Designing an antibody Fv against a Bacteroidales single-stranded DNA-binding protein

Our target is a single-stranded DNA-binding protein from Bacteroidales: MENWVNKVELRGNVGFDPKLISLEDGGSFIRFSLATNETFKNRKGELHEETVWHNIIAWNGKNIPDFSQIKKGSYLHVTGRIKSVQYQTKSGTERHTYEIIAVSIKLLDRESLE

Our starting Fv, numbered sequentially along each chain, is: VH: EVKLLESGPGLVQPSQTLSLTCTVSGFSLSDYAMSWVRQPPGKGLEWIAAINPFGEIEYNSALKSRLSINRDTSKSQVFLKMNSLQTEDTAIYFCTRDLGPGHFAYWGPGTMVTVSS VL: DIQMTQSPPSLSASLGDKVTITCQASQDVDKLLAWYQQKPGKAPRQLIRYATLRALGTPSRFSGSGSGRDFSFSISNVASEDIASYYCLQSYSGETFGAGTKLEIK

Co-folded model of the target and the binder:
Amino acid sequence: MENWVNKVELRGNVGFDPKLISLEDGGSFIRFSLATNETFKNRKGELHEETVWHNIIAWNGKNIPDFSQIKKGSYLHVTGRIKSVQYQTKSGTERHTYEIIAVSIKLLDRESLE
Amino acid sequence: EVKLLESGPGLVQPSQTLSLTCTVSGFSLSDYAMSWVRQPPGKGLEWIAAINPFGEIEYNSALKSRLSINRDTSKSQVFLKMNSLQTEDTAIYFCTRDLGPGHFAYWGPGTMVTVSS
Amino acid sequence: DIQMTQSPPSLSASLGDKVTITCQASQDVDKLLAWYQQKPGKAPRQLIRYATLRALGTPSRFSGSGSGRDFSFSISNVASEDIASYYCLQSYSGETFGAGTKLEIK
Repeated sequence: MENWVNKVELRGNVGFDPKLISLEDGGSFIRFSLATNETFKNRKGELHEETVWHNIIAWNGKNIPDFSQIKKGSYLHVTGRIKSVQYQTKSGTERHTYEIIAVSIKLLDRESLE
Repeated sequence: EVKLLESGPGLVQPSQTLSLTCTVSGFSLSDYAMSWVRQPPGKGLEWIAAINPFGEIEYNSALKSRLSINRDTSKSQVFLKMNSLQTEDTAIYFCTRDLGPGHFAYWGPGTMVTVSS
Repeated sequence: DIQMTQSPPSLSASLGDKVTITCQASQDVDKLLAWYQQKPGKAPRQLIRYATLRALGTPSRFSGSGSGRDFSFSISNVASEDIASYYCLQSYSGETFGAGTKLEIK
């Protein structure tokens, strides 16, 4: 039993061609962006659409499909955990961002979802 | 309010390099992908390049060897460079906010670029 | 690269007609196909995404169908404001627009 929880659940489309990264130690991972959309009404009653882009990292694993199956436009259900990342810009300014480390990825067919 | 505005040189000569700027307001480039699309006079649309919030880039494969896209998020600007211009590069150039595959919901008014000797 | 063959290049319709425009992809693009409307002198406007899903604000008389390589876009009850060029766009590999279809009202 864990004393804390770090869990994310997303459903969306892969935004750009994924990148397959091979490491010197023989490991590999896939990195891709996932776009999720939400429709809502503002206070004036006007319909708006909000899009959020997520940075997904996935290692090979039991619940991770063959990386070749993950392509731009793939409709995915992703579960994972948030990882905070700090890096420096070329000017030396520190920036803070988030990655999603995938635990499970399922390829979805839009026709199977109503 | 989301606004996009392209700016560029208007007239350029063949073999020169095109430099275009898209200035945006109402949103952060660190949150949204951006694309460039062009349209020759009287002709159809052609996608050129895109950059996502994480700095990842895609190019139209037919143009890739001549293209460079980058951005300055602190100035709310996206840049497109195209080398070795030819007359067939004459077009209106649009920037657009990319909300996912094929989802170009917000467009600038476009800027005309004429490549002529 | 994926090529999109859009037909017809132009068409003329009467008010109230139903018109259909097709796009054929050179390879399977799943449902990653959108339809855009462009009025003269204006930037394009998305009408349909994912082959069948109307974009926000798209009137119900616009519809799309298909998957894989063969796609159709229809306008029922054509109105004068529908005078425009229409483009399909595949997003499976890069982004490729069809050549466009110019709609005129006779």

Nothing here is measured: all structures and binding effects are computational predictions.

We begin by changing the binder with VH Pro101Arg and VL Ser91Thr. What follows for predicted binding is severe impairment. In the baseline, Pro101 in CDR-H3 rests against the target's Asn13 and Gly15, while Ser91 in CDR-L3 only grazes its Lys72. The variant cannot be placed reliably on the target. Replacing a compact, rigid ring with a long cation may be responsible, but we cannot separate the changes.

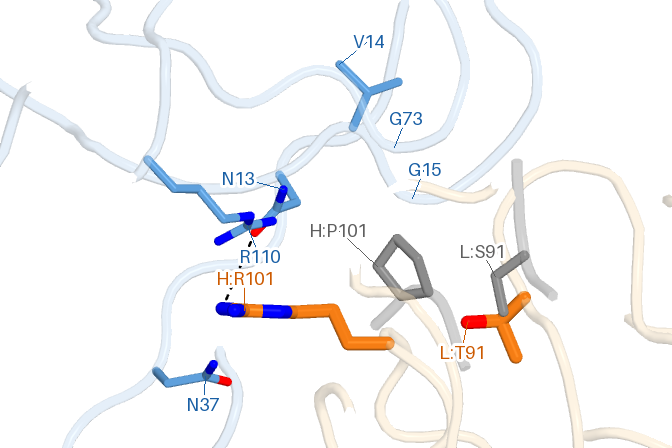
VH Pro101Arg and VL Ser91Thr, with old side chains gray, new ones orange and target residues, including Asn13 and Gly15, blue. These views use one predicted model apiece and draw its polar contacts as dashes; the discussion ignores those that don't recur across predictions.

Under VH Glu56Asp and VL Ser91Ala, predicted affinity goes up. Glu56 in CDR-H2 lies against the target's Lys19 and forms a salt bridge with its Arg31; the shorter aspartate pairs with both. Ala91 remains peripheral, so better charge placement is the likelier explanation. This becomes our baseline.

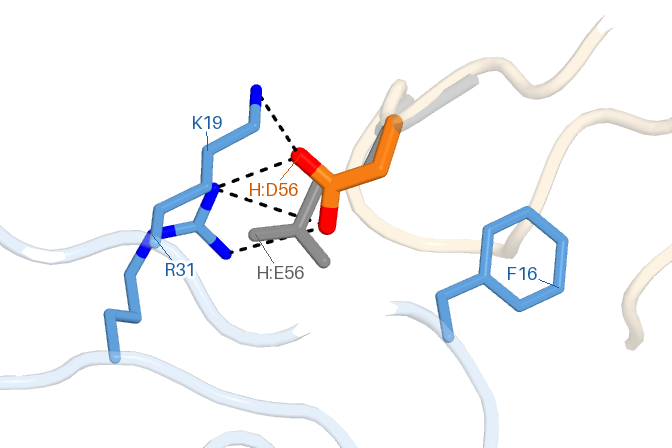
VH Glu56Asp with target Phe16, Lys19 and Arg31.

The binder with VH Ile51Leu, Asp56Glu and Glu58Ile is a far weaker predicted hit than the baseline. Position 51 hardly reaches the target either way, but Glu56 loses the salt bridges. Ile58 keeps Glu58's contact with the target's Phe16 while giving up its hydrogen bond to the Asp17 backbone and its salt bridge to Lys72. Together, these polar losses probably explain the fall.

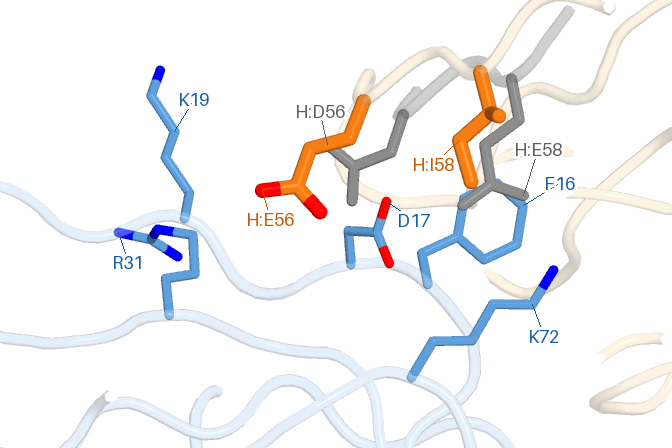
VH Glu58Ile and Asp56Glu with target Phe16, Asp17, Lys19, Arg31 and Lys72.

Next we change the binder by VL Tyr92Ser, and the prediction is enhanced binding. The tyrosine brushes the target's Lys71 and Lys72, the serine only Lys72. Such faint contacts do not explain the gain, but we carry the change forward.

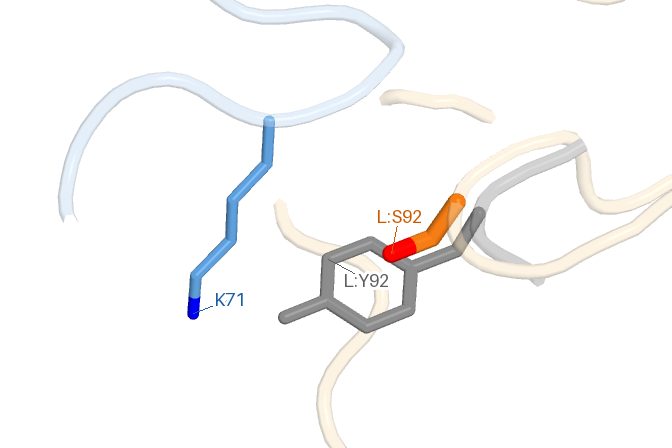
VL Tyr92Ser with target Lys71.

Under VH Asp98Leu, computed affinity goes up. Asp98 in CDR-H3 hydrogen-bonds to the target's Trp53 through its own backbone. Leucine preserves that bond and adds packing against Phe16 and Trp53, whose rings plausibly prefer a hydrophobic neighbor to a charge. Nearby, VH Asn52 gains a hydrogen bond to the target's Ser33. Leu98 joins the baseline.

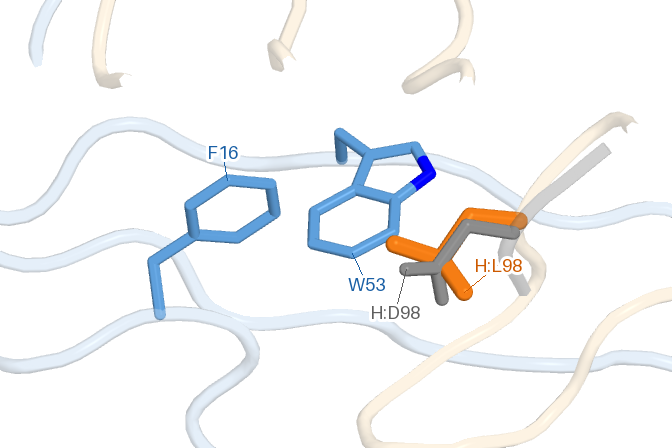
VH Asp98Leu with target Phe16 and Trp53.

With VH Leu98Tyr and VL Gly94Lys, the binder is a comparable hit in the prediction. Tyrosine covers the same target rings, exchanging the backbone bond to Trp53 for a hydrogen bond to the Gly15 backbone. VL position 94 stays marginal, and VL Lys31 loses its salt bridge to the target's Glu111. Gains and losses may cancel, and we keep the baseline.

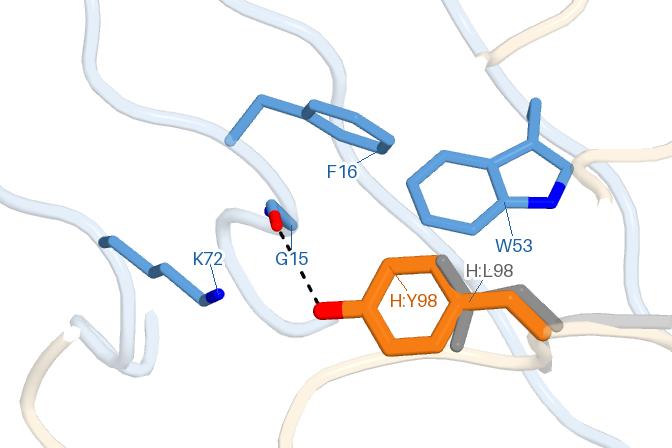
VH Leu98Tyr with target Gly15, Phe16, Trp53 and Lys72.

Now we make the change VH Gly55Glu, with no net effect on predicted binding. Neither residue at this CDR-H2 position engages the target steadily, and VH Asn52 loses its bond to the target's Ser33 at no evident cost. The baseline stands.

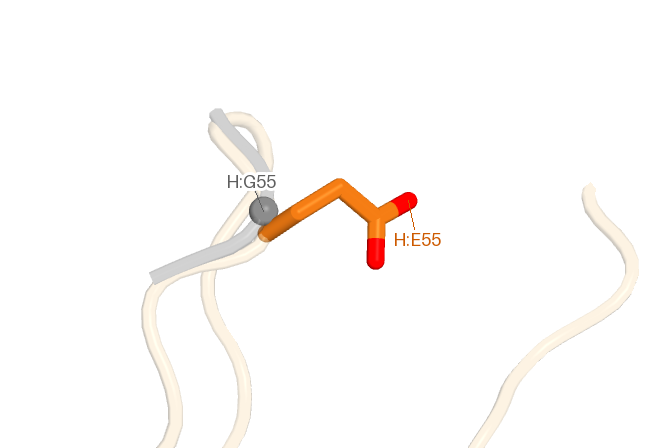
VH Gly55Glu, with no target residue close enough to draw.

Under VH Leu99Ile, modelled affinity holds steady. Both isomers sit against the target's Thr51, and Ile99 adds a bond from its backbone to Asn37. Where the side chain branches seems to matter little, and we retain leucine.

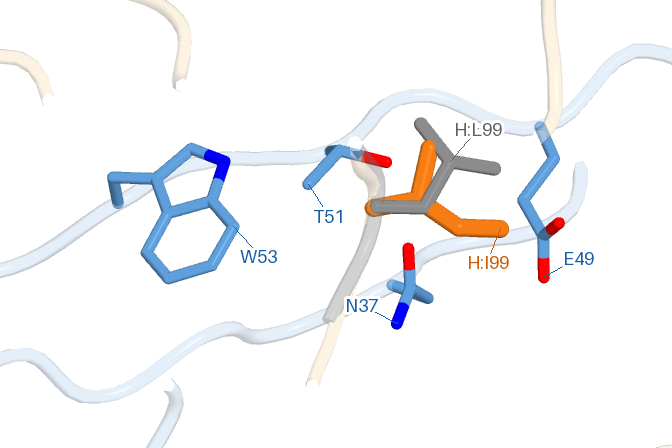
VH Leu99Ile with target Asn37, Glu49, Thr51 and Trp53.

The binder with VH Glu58Tyr and Gly100Ile is predicted to be a much weaker hit. Tyr58 still meets the target's Phe16 but loses the links to Asp17 and Lys72. Ile100 only skims the target around Ala35 and Trp53, as glycine does, while VH Tyr32 loses its hold on the target's Thr51. CDR-H3 may need glycine's flexibility, though either change could be responsible.

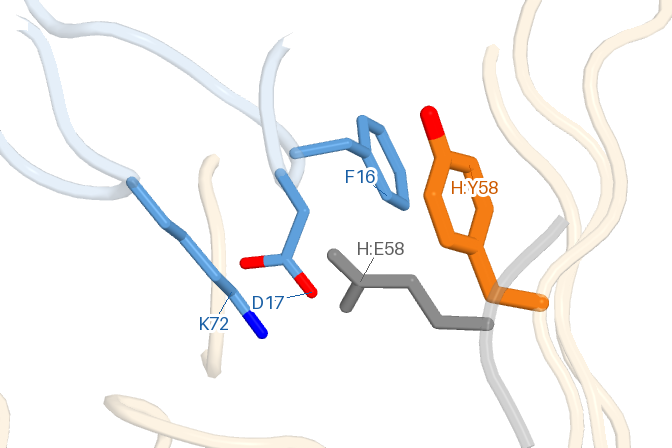
VH Glu58Tyr with target Phe16, Asp17 and Lys72.

We change the binder by VH Leu98Ile, and no net effect on binding is predicted. Isoleucine keeps the backbone bond and packing at the target's Trp53 but misses Phe16. Hydrophobic character therefore seems more important here than reaching both rings. Leucine stays.

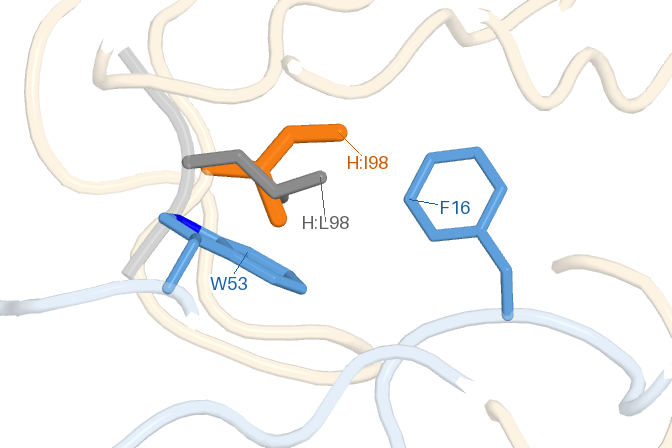
VH Leu98Ile with target Phe16 and Trp53.

Under VH Pro53Ser, VH Pro101Asp and VL Leu32Ser, predicted affinity drops steeply. Ser53 trades packing on the target's Trp53 for a hydrogen bond to Asn55. Asp101 largely abandons the proline's seat on Asn13, Lys72 and Gly73, and Ser32 in CDR-L1 draws back from Gly73. Losing so much nonpolar contact at once probably outweighs the new bond.

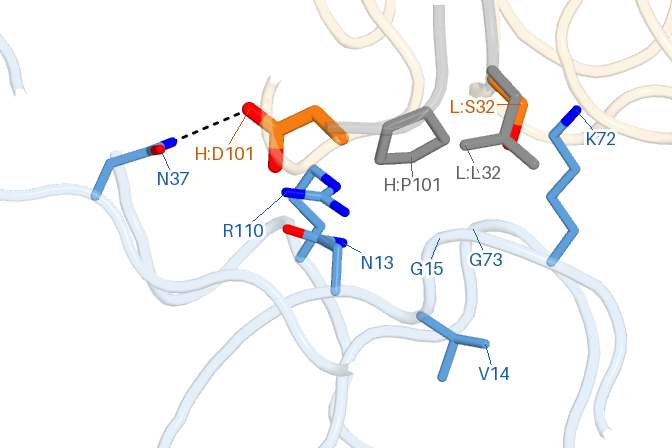
VH Pro101Asp and VL Leu32Ser with target residues including Asn13, Lys72, Gly73 and Arg110.

With VH Asn52Asp, Glu58Tyr and Leu99Ser, we get a predicted hit comparable to the baseline, which we keep. Asp52 stays on the target's Phe16 but loses Ser33, while Ser99 hydrogen-bonds to Thr51 and, through its backbone, to Asn37. VH Phe54 shifts toward the target's Arg31 and Phe32. This time Tyr58 retains the bond to the Asp17 backbone, suggesting that the Lys72 salt bridge is dispensable, at least in this combination.

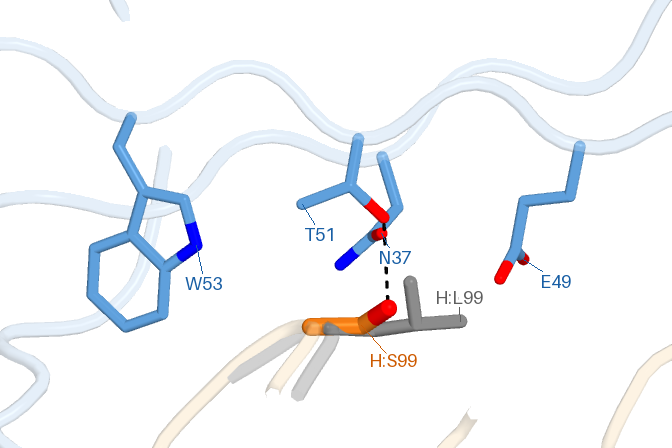
VH Leu99Ser with target Asn37, Glu49, Thr51 and Trp53.

Next come VH Phe54Val, VH Ile57Leu and VL Leu56Phe, and what follows is a predicted impairment. Phe54 spreads over the target's Ser33, Trp53, His54 and Asn55, whereas valine reaches only Asn55. Position 57 loses a faint touch on Phe16. VL Phe56 adds the target's Thr39 to leucine's contacts with Leu47, His48 and Glu49. The smaller side chain at VH 54 is the likeliest cause.

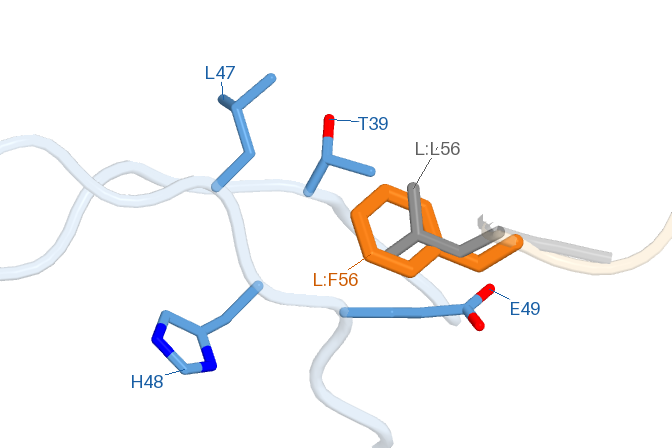
VL Leu56Phe with target Thr39, Leu47, His48 and Glu49.

Under VH Gly55Glu, His103Val and Ala105Asp, computed affinity goes up. None of these positions makes steady contact in baseline or variant, although VH Asp56 now packs against the target's Phe16. Since Gly55Glu alone is neutral, the CDR-H3 changes probably contribute, perhaps through loop shape, but the contacts cannot tell us. All three enter the baseline.

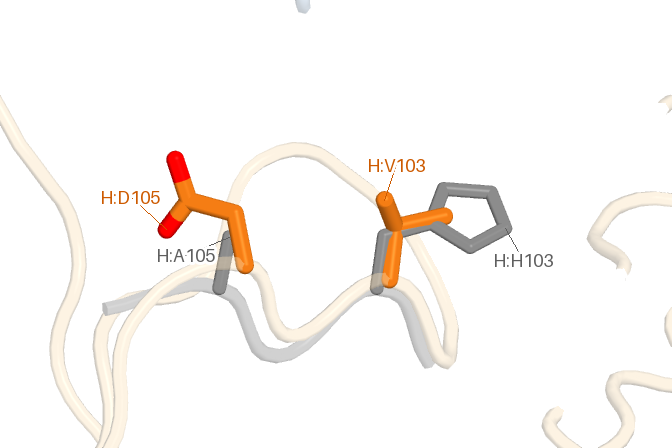
VH His103Val and Ala105Asp, with no target residue close enough to draw.

The binder with VL Leu53Ile is predicted to be a comparable hit. Leu53 in CDR-L2 rests on the target's terminal Leu113 and Glu114, and isoleucine lets go. That contact apparently adds little, and the baseline is unchanged.

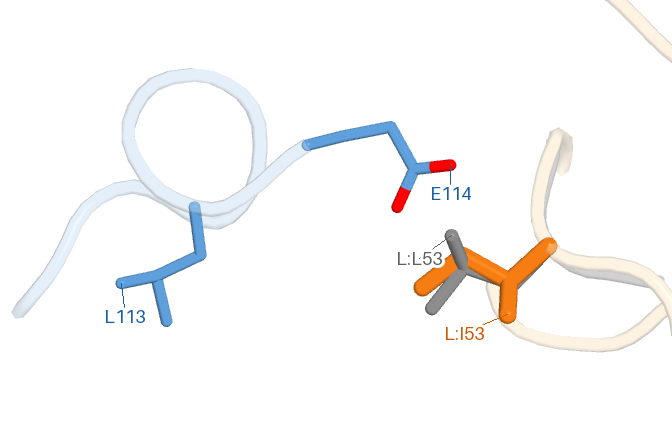
VL Leu53Ile with target Leu113 and Glu114.

We change the binder by VH Leu99Tyr and VL Arg49Ser, and predicted binding is impaired. Tyrosine extends beyond the target's Thr51 to pack on Asn37 and hydrogen-bond to Glu49. But serine removes the framework arginine's salt bridge to that glutamate, and VH Leu98 loses its backbone bond to the target's Trp53. The lost charge pair, the added bulk or both may be responsible.

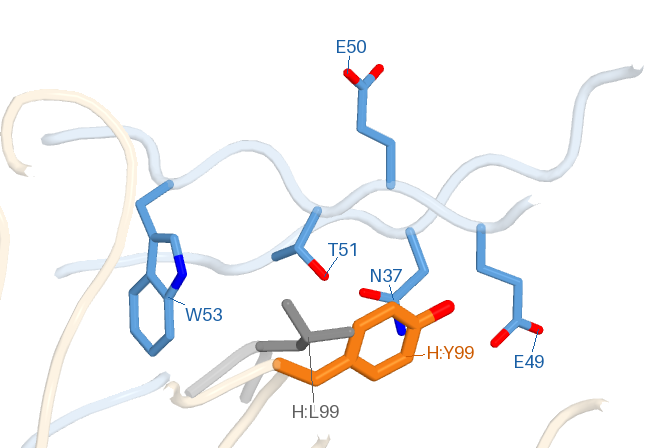
VH Leu99Tyr with target Asn37, Glu49, Glu50, Thr51 and Trp53.

Under VH Tyr32Ser and VL Lys31Ser, expected affinity holds steady. In CDR-H1, serine gives up tyrosine's packing on the target's Thr51 and its hydrogen bond to that residue's backbone. VL Ser31 replaces lysine's packing on the target's Arg110 with a hydrogen bond. Removing a positive charge beside that arginine may compensate, and the baseline stays.

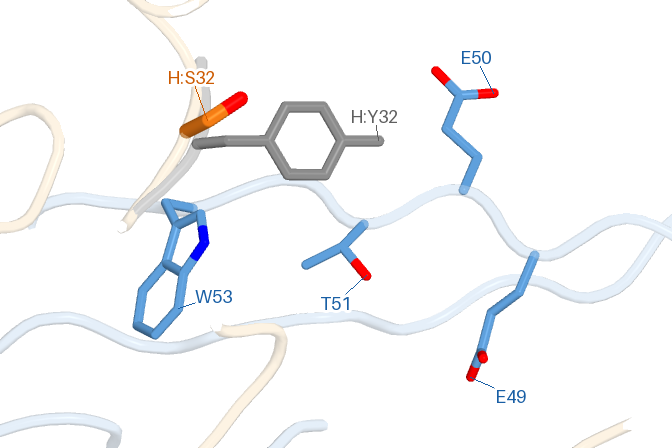
VH Tyr32Ser with target Glu49, Glu50, Thr51 and Trp53.

Our best design thus carries VH Gly55Glu, Glu56Asp, Asp98Leu, His103Val and Ala105Asp, with VL Ser91Ala and Tyr92Ser. It is predicted to bind far better than the starting Fv, through a confidently modelled interface.

Here is its sequence: VH: EVKLLESGPGLVQPSQTLSLTCTVSGFSLSDYAMSWVRQPPGKGLEWIAAINPFEDIEYNSALKSRLSINRDTSKSQVFLKMNSLQTEDTAIYFCTRLLGPGVFDYWGPGTMVTVSS VL: DIQMTQSPPSLSASLGDKVTITCQASQDVDKLLAWYQQKPGKAPRQLIRYATLRALGTPSRFSGSGSGRDFSFSISNVASEDIASYYCLQASSGETFGAGTKLEIK

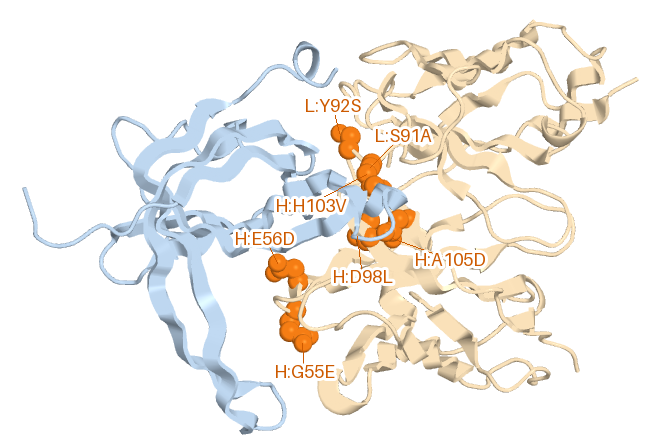
The final complex, with the target pale blue, the binder pale orange and side chains that differ from the start as orange spheres.

So what does this target want? The predictions favor hydrophobic cover for its Phe16 and Trp53, with leucine, isoleucine or tyrosine at VH 98 rather than aspartate. They favor aspartate at VH 56, between the target's Lys19 and Arg31, and a residue at VH 58 that hydrogen-bonds to the target's Asp17 backbone. VH 99 accepts leucine, isoleucine or serine against the target's Thr51, and VL 92 does better with serine than tyrosine.

On evidence from combined changes only, they also favor keeping VH Pro53 and Phe54 near the target's Trp53, VH Gly100 and Pro101 in CDR-H3, VL Leu32 against the target's Gly73, and VL Arg49 paired with its Glu49. What they argue against is putting a charge at VH 101, stripping the acids from their partners at VH 56 and 58 together, or trading several well-packed side chains for small or polar ones at once.